The target is an N-acetyltransferase domain-containing protein from Chloroflexota, possibly a single domain of it, with the sequence: MINPEEIGELVYLRPLEIQDIGKGWLDWVNNPDTSSELTSIQESKKLTEKDLENYLENSQMPKAKMFAICVKEDDTYIGNARISSIDYNHSKCSYGRFIGNVKYRGKGFGSEVLKLILFHCFLRLKLNRVSTVVFTDNVPSIKSNEKAGMINEGVLRQSIHHKGEFRDVISFAMTRKDFDHIYPSP

The starting binder is a nanobody with the sequence: QVKLQQSGGGLVQPGGSLRLSCAASESINSNNVPGWYRQAPGNQRELVATIMNEGMINYADSVKGRFTISRDNAKNTVYLQMNNLEPGDTAVYYCNLLKVYSSEGDGHYWGQGTQVTVSS

Residues are numbered sequentially along each chain, not by an antibody scheme. Structures and binding outcomes alike are computed, and nothing has been measured.

The site centres on the target's N-terminal stretch, from Met1 to Tyr12, which meets all three of the binder's complementarity-determining regions (CDRs). CDR1 and CDR2 also reach the target's loop from Lys72 to Asp75, while CDR3 extends to the helical residues between Glu112 and Arg124, near the C-terminal tail. Each design adds mutations to the working design, the best so far, and is compared with it. Mutations are discarded unless described as carried forward.

## Design 1: CDR3

Ser103 to Arg with Glu104 to Val likely makes the nanobody a much tighter binder. Ser103 only grazes the target's Leu123, Ser185 and Pro186. The longer arginine packs against Leu123 and Ser185 and hydrogen-bonds to Ser185 and the Tyr183 backbone, despite the like charge of the target's Arg176 nearby. Position 104 just brushes the target's Arg124 both before and after.

Elsewhere, the binder's Val33 and Met56 gain contact with the target's Ile7 and Lys72 respectively, while its Tyr101 loses the target's Glu9. Anchoring the tail plausibly helps, although the two mutations cannot be credited separately. Both are carried forward.

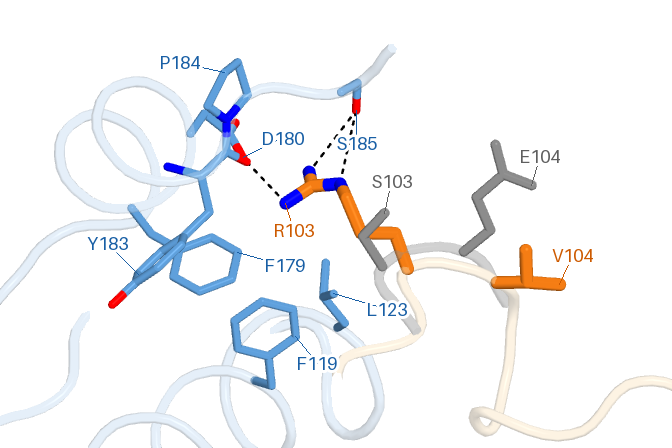
Ser103 to Arg and Glu104 to Val near the target's Leu123, Tyr183 and Ser185, with old side chains gray, new ones orange and target residues blue. Throughout, dashed lines are the polar contacts of just the one model drawn; some don't hold up in repeat predictions, and the text doesn't count them.

## Design 2: CDR3

Arg103 to Asn with His108 to Asp is expected to lower affinity sharply. No reliable complex emerges, so only the former contacts can guide interpretation. Asparagine is probably too short for the arginine's hydrogen bonds to the target's tail, whereas His108 has only marginal contact with the target's Pro4.

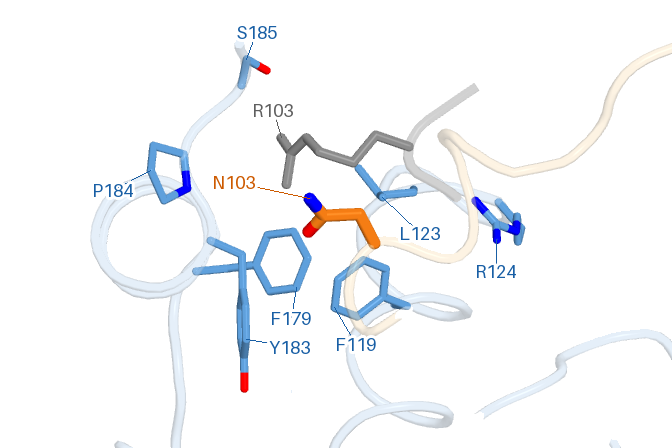
Arg103 to Asn, laid onto the earlier pose, near the target's Leu123, Tyr183 and Ser185.

## Design 3: CDR2 and CDR3

Our model suggests that Asn58 to Leu with Val100 to Leu greatly hinders recognition of the target. The binder's placement becomes uncertain. In the working design, Asn58 lies against the target's Ile2, and Val100 against its Ile7 and Gly8. One mutation removes a polar amide and the other enlarges a hydrophobic group; this design cannot separate their effects.

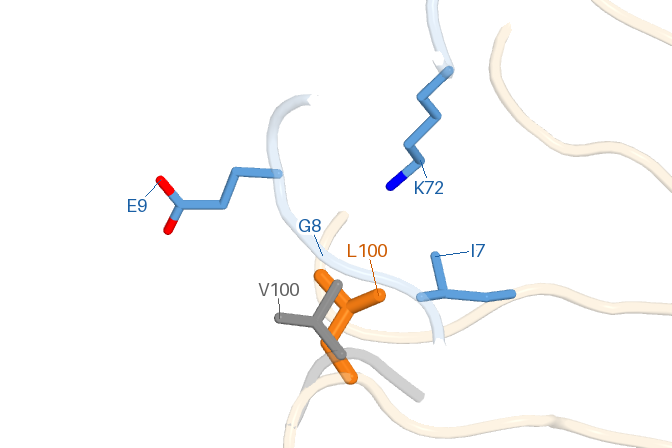
Val100 to Leu near the target's Ile7, Gly8 and Glu9.

## Design 4: CDR2 and CDR3

For Met52 to Leu with Leu98 to Ser, predicted binding is far down, with no dependable pose. Met52 rests on the target's Tyr12 and Lys72, and Leu98 on its Pro4 and Ile7. Serine would leave that nonpolar patch poorly covered, and leucine may lack methionine's reach.

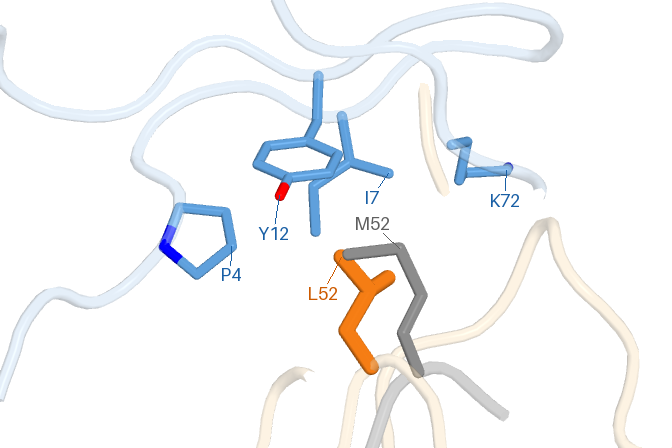
Met52 to Leu near the target's Tyr12 and Lys72.

## Design 5: CDR1 and CDR3

Asn31 to Phe with Arg103 to Phe likely gives a much looser binder. The complex is left unresolved. Asn31 only skims the target's Lys72, but a phenyl ring at 103 cannot donate hydrogen bonds to the target's Tyr183 and Ser185, which may be the greater cost.

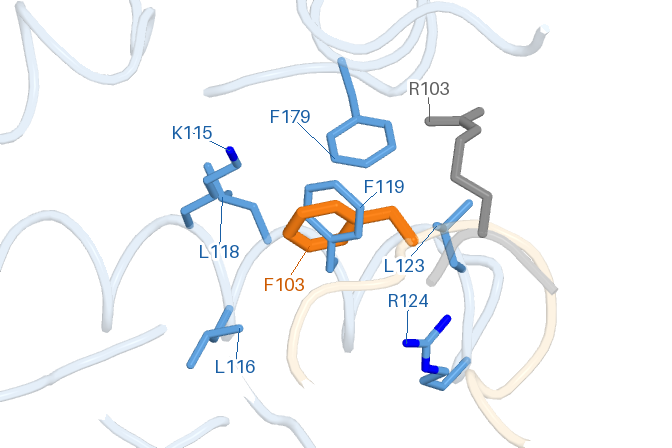
Arg103 to Phe, laid onto the earlier pose, near the target's Phe119, Leu123 and Phe179.

## Design 6: CDR2 and CDR3

Met52 to Tyr with Val100 to Ser is expected to reduce affinity severely. No convincing binding mode remains. A rigid ring may fit poorly where methionine meets the target's Tyr12 and Lys72, and serine offers little nonpolar surface to its Ile7 and Gly8.

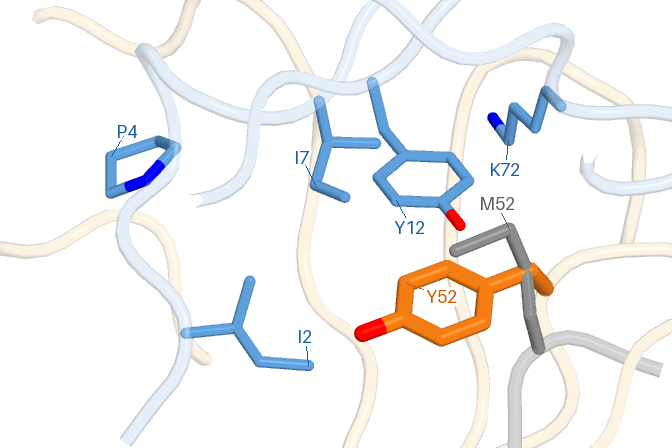
Met52 to Tyr near the target's Pro4, Tyr12 and Lys72.

## Design 7: CDR2 and CDR3

The model suggests that Tyr59 to Asp with Gly107 to Ala strongly impairs recognition. The binder has no settled position. The original residues scarcely reach the target's Met1 and Arg124 respectively, so contacts do not explain the result; a change in loop conformation is possible.

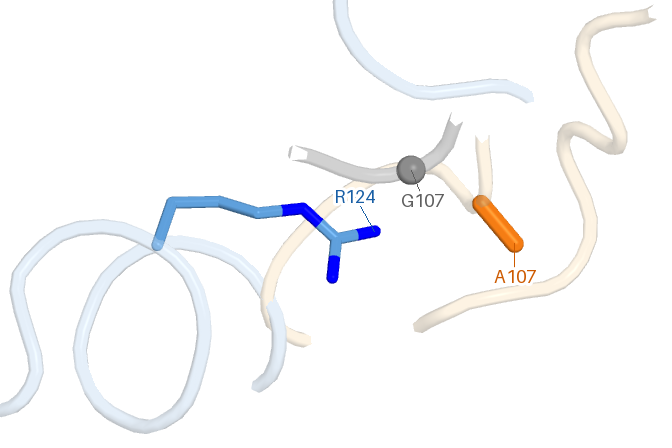
Gly107 to Ala, laid onto the earlier pose, near the target's Arg124.

## Design 8: CDR1 and CDR3

With Ser30 to Phe and Arg103 to Ser, computed binding falls steeply, and the pose is unreliable. Ser30 hydrogen-bonds to the target's Lys72 through its backbone, which added bulk could displace. Restoring serine at 103 presumably gives up the arginine's hold on the target's tail.

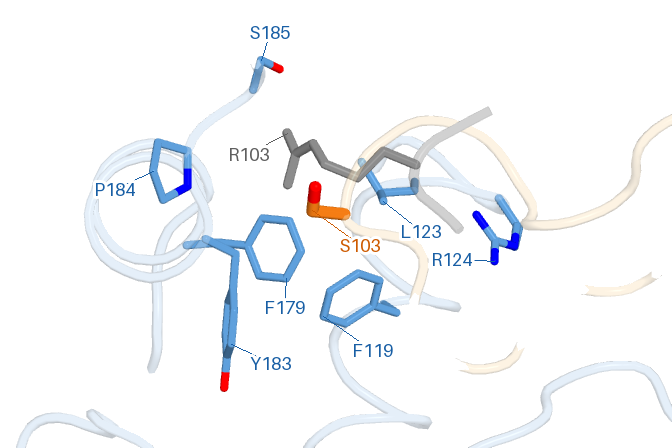
Arg103 to Ser, laid onto the earlier pose, near the target's Leu123, Tyr183 and Ser185.

## Design 9: CDR2 and CDR3

Asn58 to Gln with Asp106 to Arg likely makes binding far looser. No trustworthy complex is found. Glutamine keeps the amide but may be too long beside the target's Ile2. Asp106 lies at the fringe of the target's Arg124, where reversing its charge could introduce repulsion.

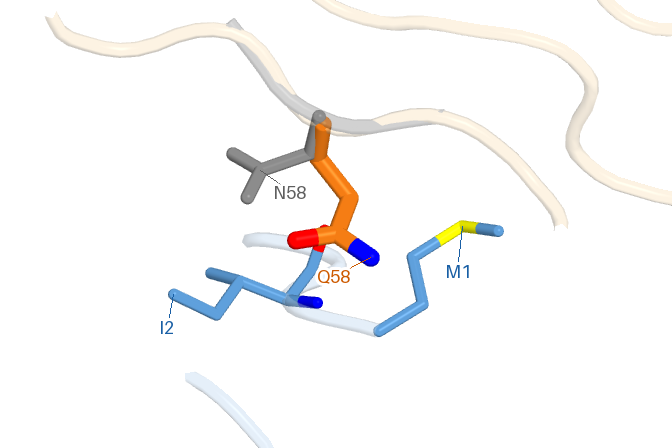
Asn58 to Gln, laid onto the earlier pose, near the target's Met1 and Ile2.

## Design 10: CDR3

Tyr101 to Gln with Asp106 to Leu is expected to weaken affinity greatly. The docking is indeterminate. Tyr101 pairs its backbone with that of the target's Ile7, packs against Gly8, Glu112, Lys115, Leu116 and Phe119, and hydrogen-bonds to Glu112. Glutamine probably cannot fill this pocket, while leucine at 106 removes a negative charge near the target's Arg124.

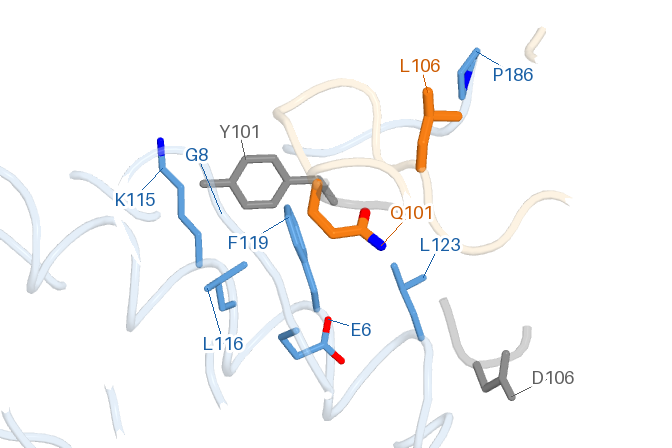
Tyr101 to Gln and Asp106 to Leu near the target's Lys115, Leu116, Phe119 and Leu123.

## Design 11: CDR3

Our model suggests that Leu98 to Asn with Lys99 to Arg badly disrupts recognition. No clear pose survives. Lys99 hardly meets the target's Ile7, and arginine keeps its charge, so suspicion falls on placing a polar amide at 98 against the target's nonpolar Pro4 and Ile7.

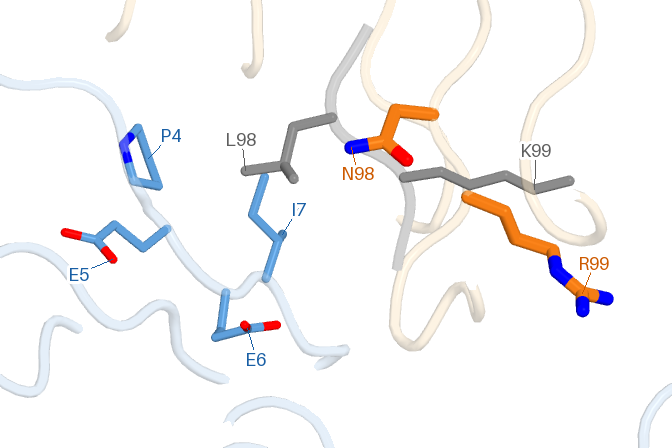
Leu98 to Asn and Lys99 to Arg near the target's Pro4 and Ile7.

## Design 12: CDR3

For Tyr101 to His with Gly107 to Leu, the prediction is a large drop in binding. The binder cannot be placed with confidence. Histidine's smaller ring may fail to span the pocket from the target's Leu116 to Glu112. Gly107, although peripheral to the target's Arg124, may supply flexibility that leucine lacks.

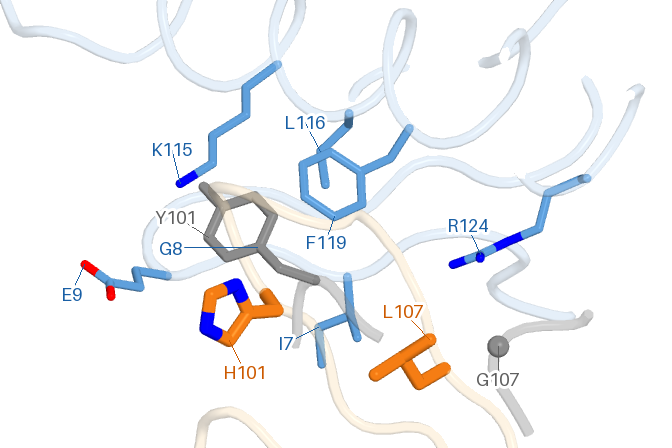
Tyr101 to His and Gly107 to Leu, laid onto the earlier pose, near the target's Leu116, Phe119 and Arg124.

## Design 13: CDR2 and CDR3

Met52 to Ile with Gly107 to Ile likely yields a far weaker binder. Its orientation is undetermined. Branched isoleucine may not follow methionine's path along the target's Tyr12 and Lys72, and at 107 it would restrict the backbone of CDR3.

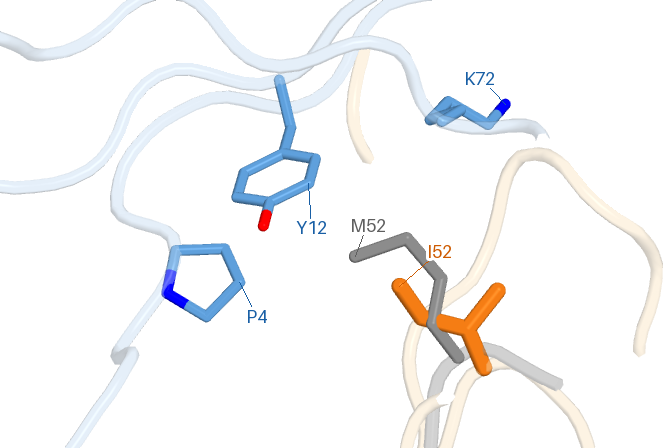
Met52 to Ile, laid onto the earlier pose, near the target's Pro4, Tyr12 and Lys72.

## Design 14: CDR2 and CDR3

Met56 to Phe with Tyr101 to Trp is expected to cut affinity substantially. No credible arrangement results. Flexible Met56 lies along the target's Lys72, Asp74 and Asp75, which may accommodate a ring poorly. Tryptophan is bulkier than tyrosine and lacks the hydroxyl suited to the target's Glu112.

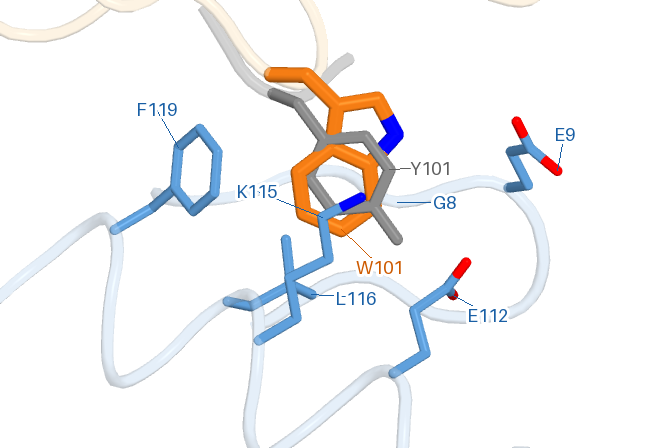
Tyr101 to Trp near the target's Glu112, Lys115, Leu116 and Phe119.

## Design 15: CDR3

The model suggests that Lys99 to Trp with Val100 to Leu enhances recognition. Leucine keeps valine's contacts with the target's Ile7 and Gly8 and extends to Glu9, whereas tryptophan, like lysine, only grazes Ile7. The extra reach is a plausible cause, but Trp99 may contribute indirectly. Both mutations are carried forward.

Because Leu100 is accommodated here, Asn58 to Leu becomes the likelier liability in design 3, unless leucine at 100 depends on Trp99.

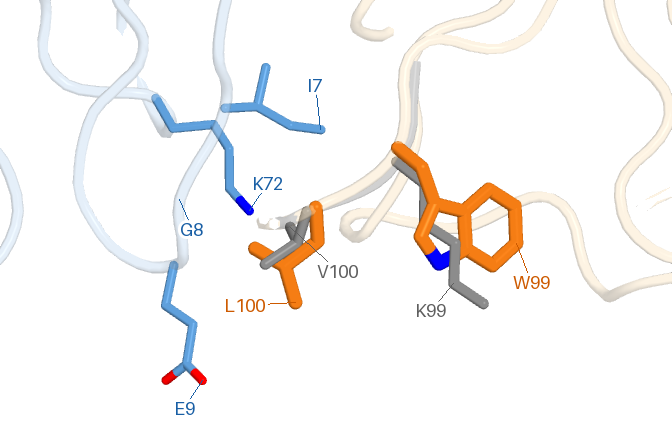
Val100 to Leu and Lys99 to Trp near the target's Ile7, Gly8 and Glu9.

## Design 16: CDR2 and CDR3

With Asn58 to Ser and Gly105 to Phe, predicted binding is sharply down, leaving no well-defined complex. In the working design, Asn58 packs against the target's Met1 and Ile2 and hydrogen-bonds to the Ile2 backbone, which serine may not reach. Phenylalanine could crowd the target's Leu123 and Arg124, which Gly105 merely brushes.

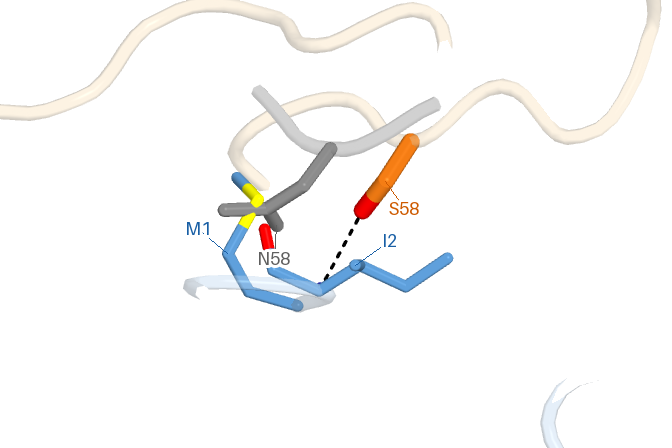
Asn58 to Ser near the target's Met1 and Ile2.

## Design 17: CDR3

Leu100 to Thr with Arg103 to Trp likely makes a looser binder. Threonine retains the target's Ile7 and Gly8 but loses Glu9. Tryptophan spreads across the target's Phe119, Leu123, Phe179 and the tail from Tyr183 to Pro186, yet forms neither of the arginine's hydrogen bonds. Broader packing apparently does not repay the combined losses.

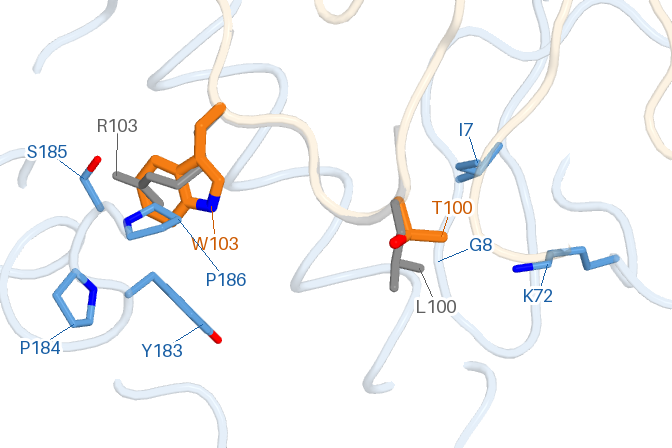
Arg103 to Trp and Leu100 to Thr near the target's Ile7, Gly8, Tyr183 and Ser185.

## Design 18: CDR1 and CDR3

Ser30 to Gln with Leu100 to Tyr is expected to lower affinity drastically. The model finds no secure placement. Tyrosine may be too large for leucine's place against the target's Ile7, Gly8 and Glu9, and glutamine could disturb the backbone hydrogen bond from position 30 to the target's Lys72.

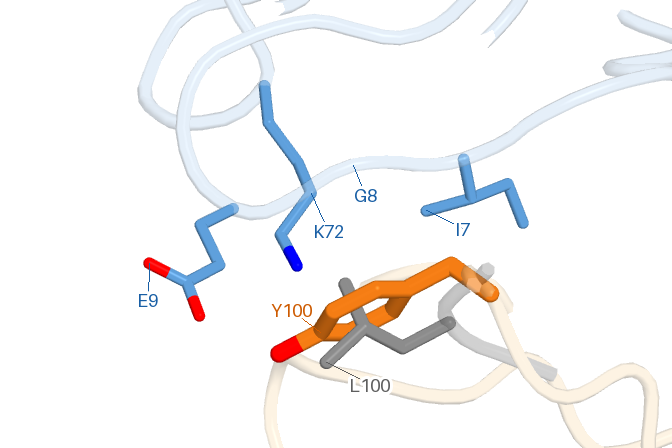
Leu100 to Tyr near the target's Ile7, Gly8 and Glu9.

## What the target asks of a binder

Design 15 is the best overall, with a confidently modelled interface and predicted binding far stronger than at the start. It carries Lys99 to Trp, Val100 to Leu, Ser103 to Arg and Glu104 to Val, giving the sequence: QVKLQQSGGGLVQPGGSLRLSCAASESINSNNVPGWYRQAPGNQRELVATIMNEGMINYADSVKGRFTISRDNAKNTVYLQMNNLEPGDTAVYYCNLLWLYSRVGDGHYWGQGTQVTVSS

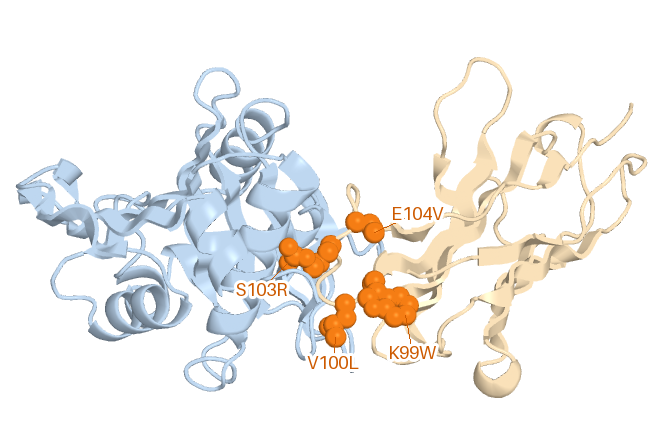
The final complex, with the target pale blue, the binder pale orange and side chains that differ from the start as orange spheres.

Because mutations come in pairs, preferences at single positions remain inferences. In CDR3, the predictions favor leucines at 98 and 100 against the target's Pro4 to Glu9, tyrosine at 101 between its N-terminal strand and the helix bearing Glu112, and arginine at 103 to hydrogen-bond with its tail. Trp99 and Val104 accompany predicted gains but make little side-chain contact, although the backbones of binder residues 102 and 104 hydrogen-bond to the target's Arg124.

Elsewhere, the predictions favor flexible methionines at binder positions 52 and 56, asparagine at 58 for the target's Ile2 backbone, and a small serine at 30 beside its Lys72. They argue against polar residues at 98 or 100, a ring at 100, larger or smaller replacements for Tyr101, and trading Arg103's hydrogen bonds for bulk. They also favor leaving the binder's Gly105, Asp106 and Gly107 intact, even though these residues make so little contact with the target.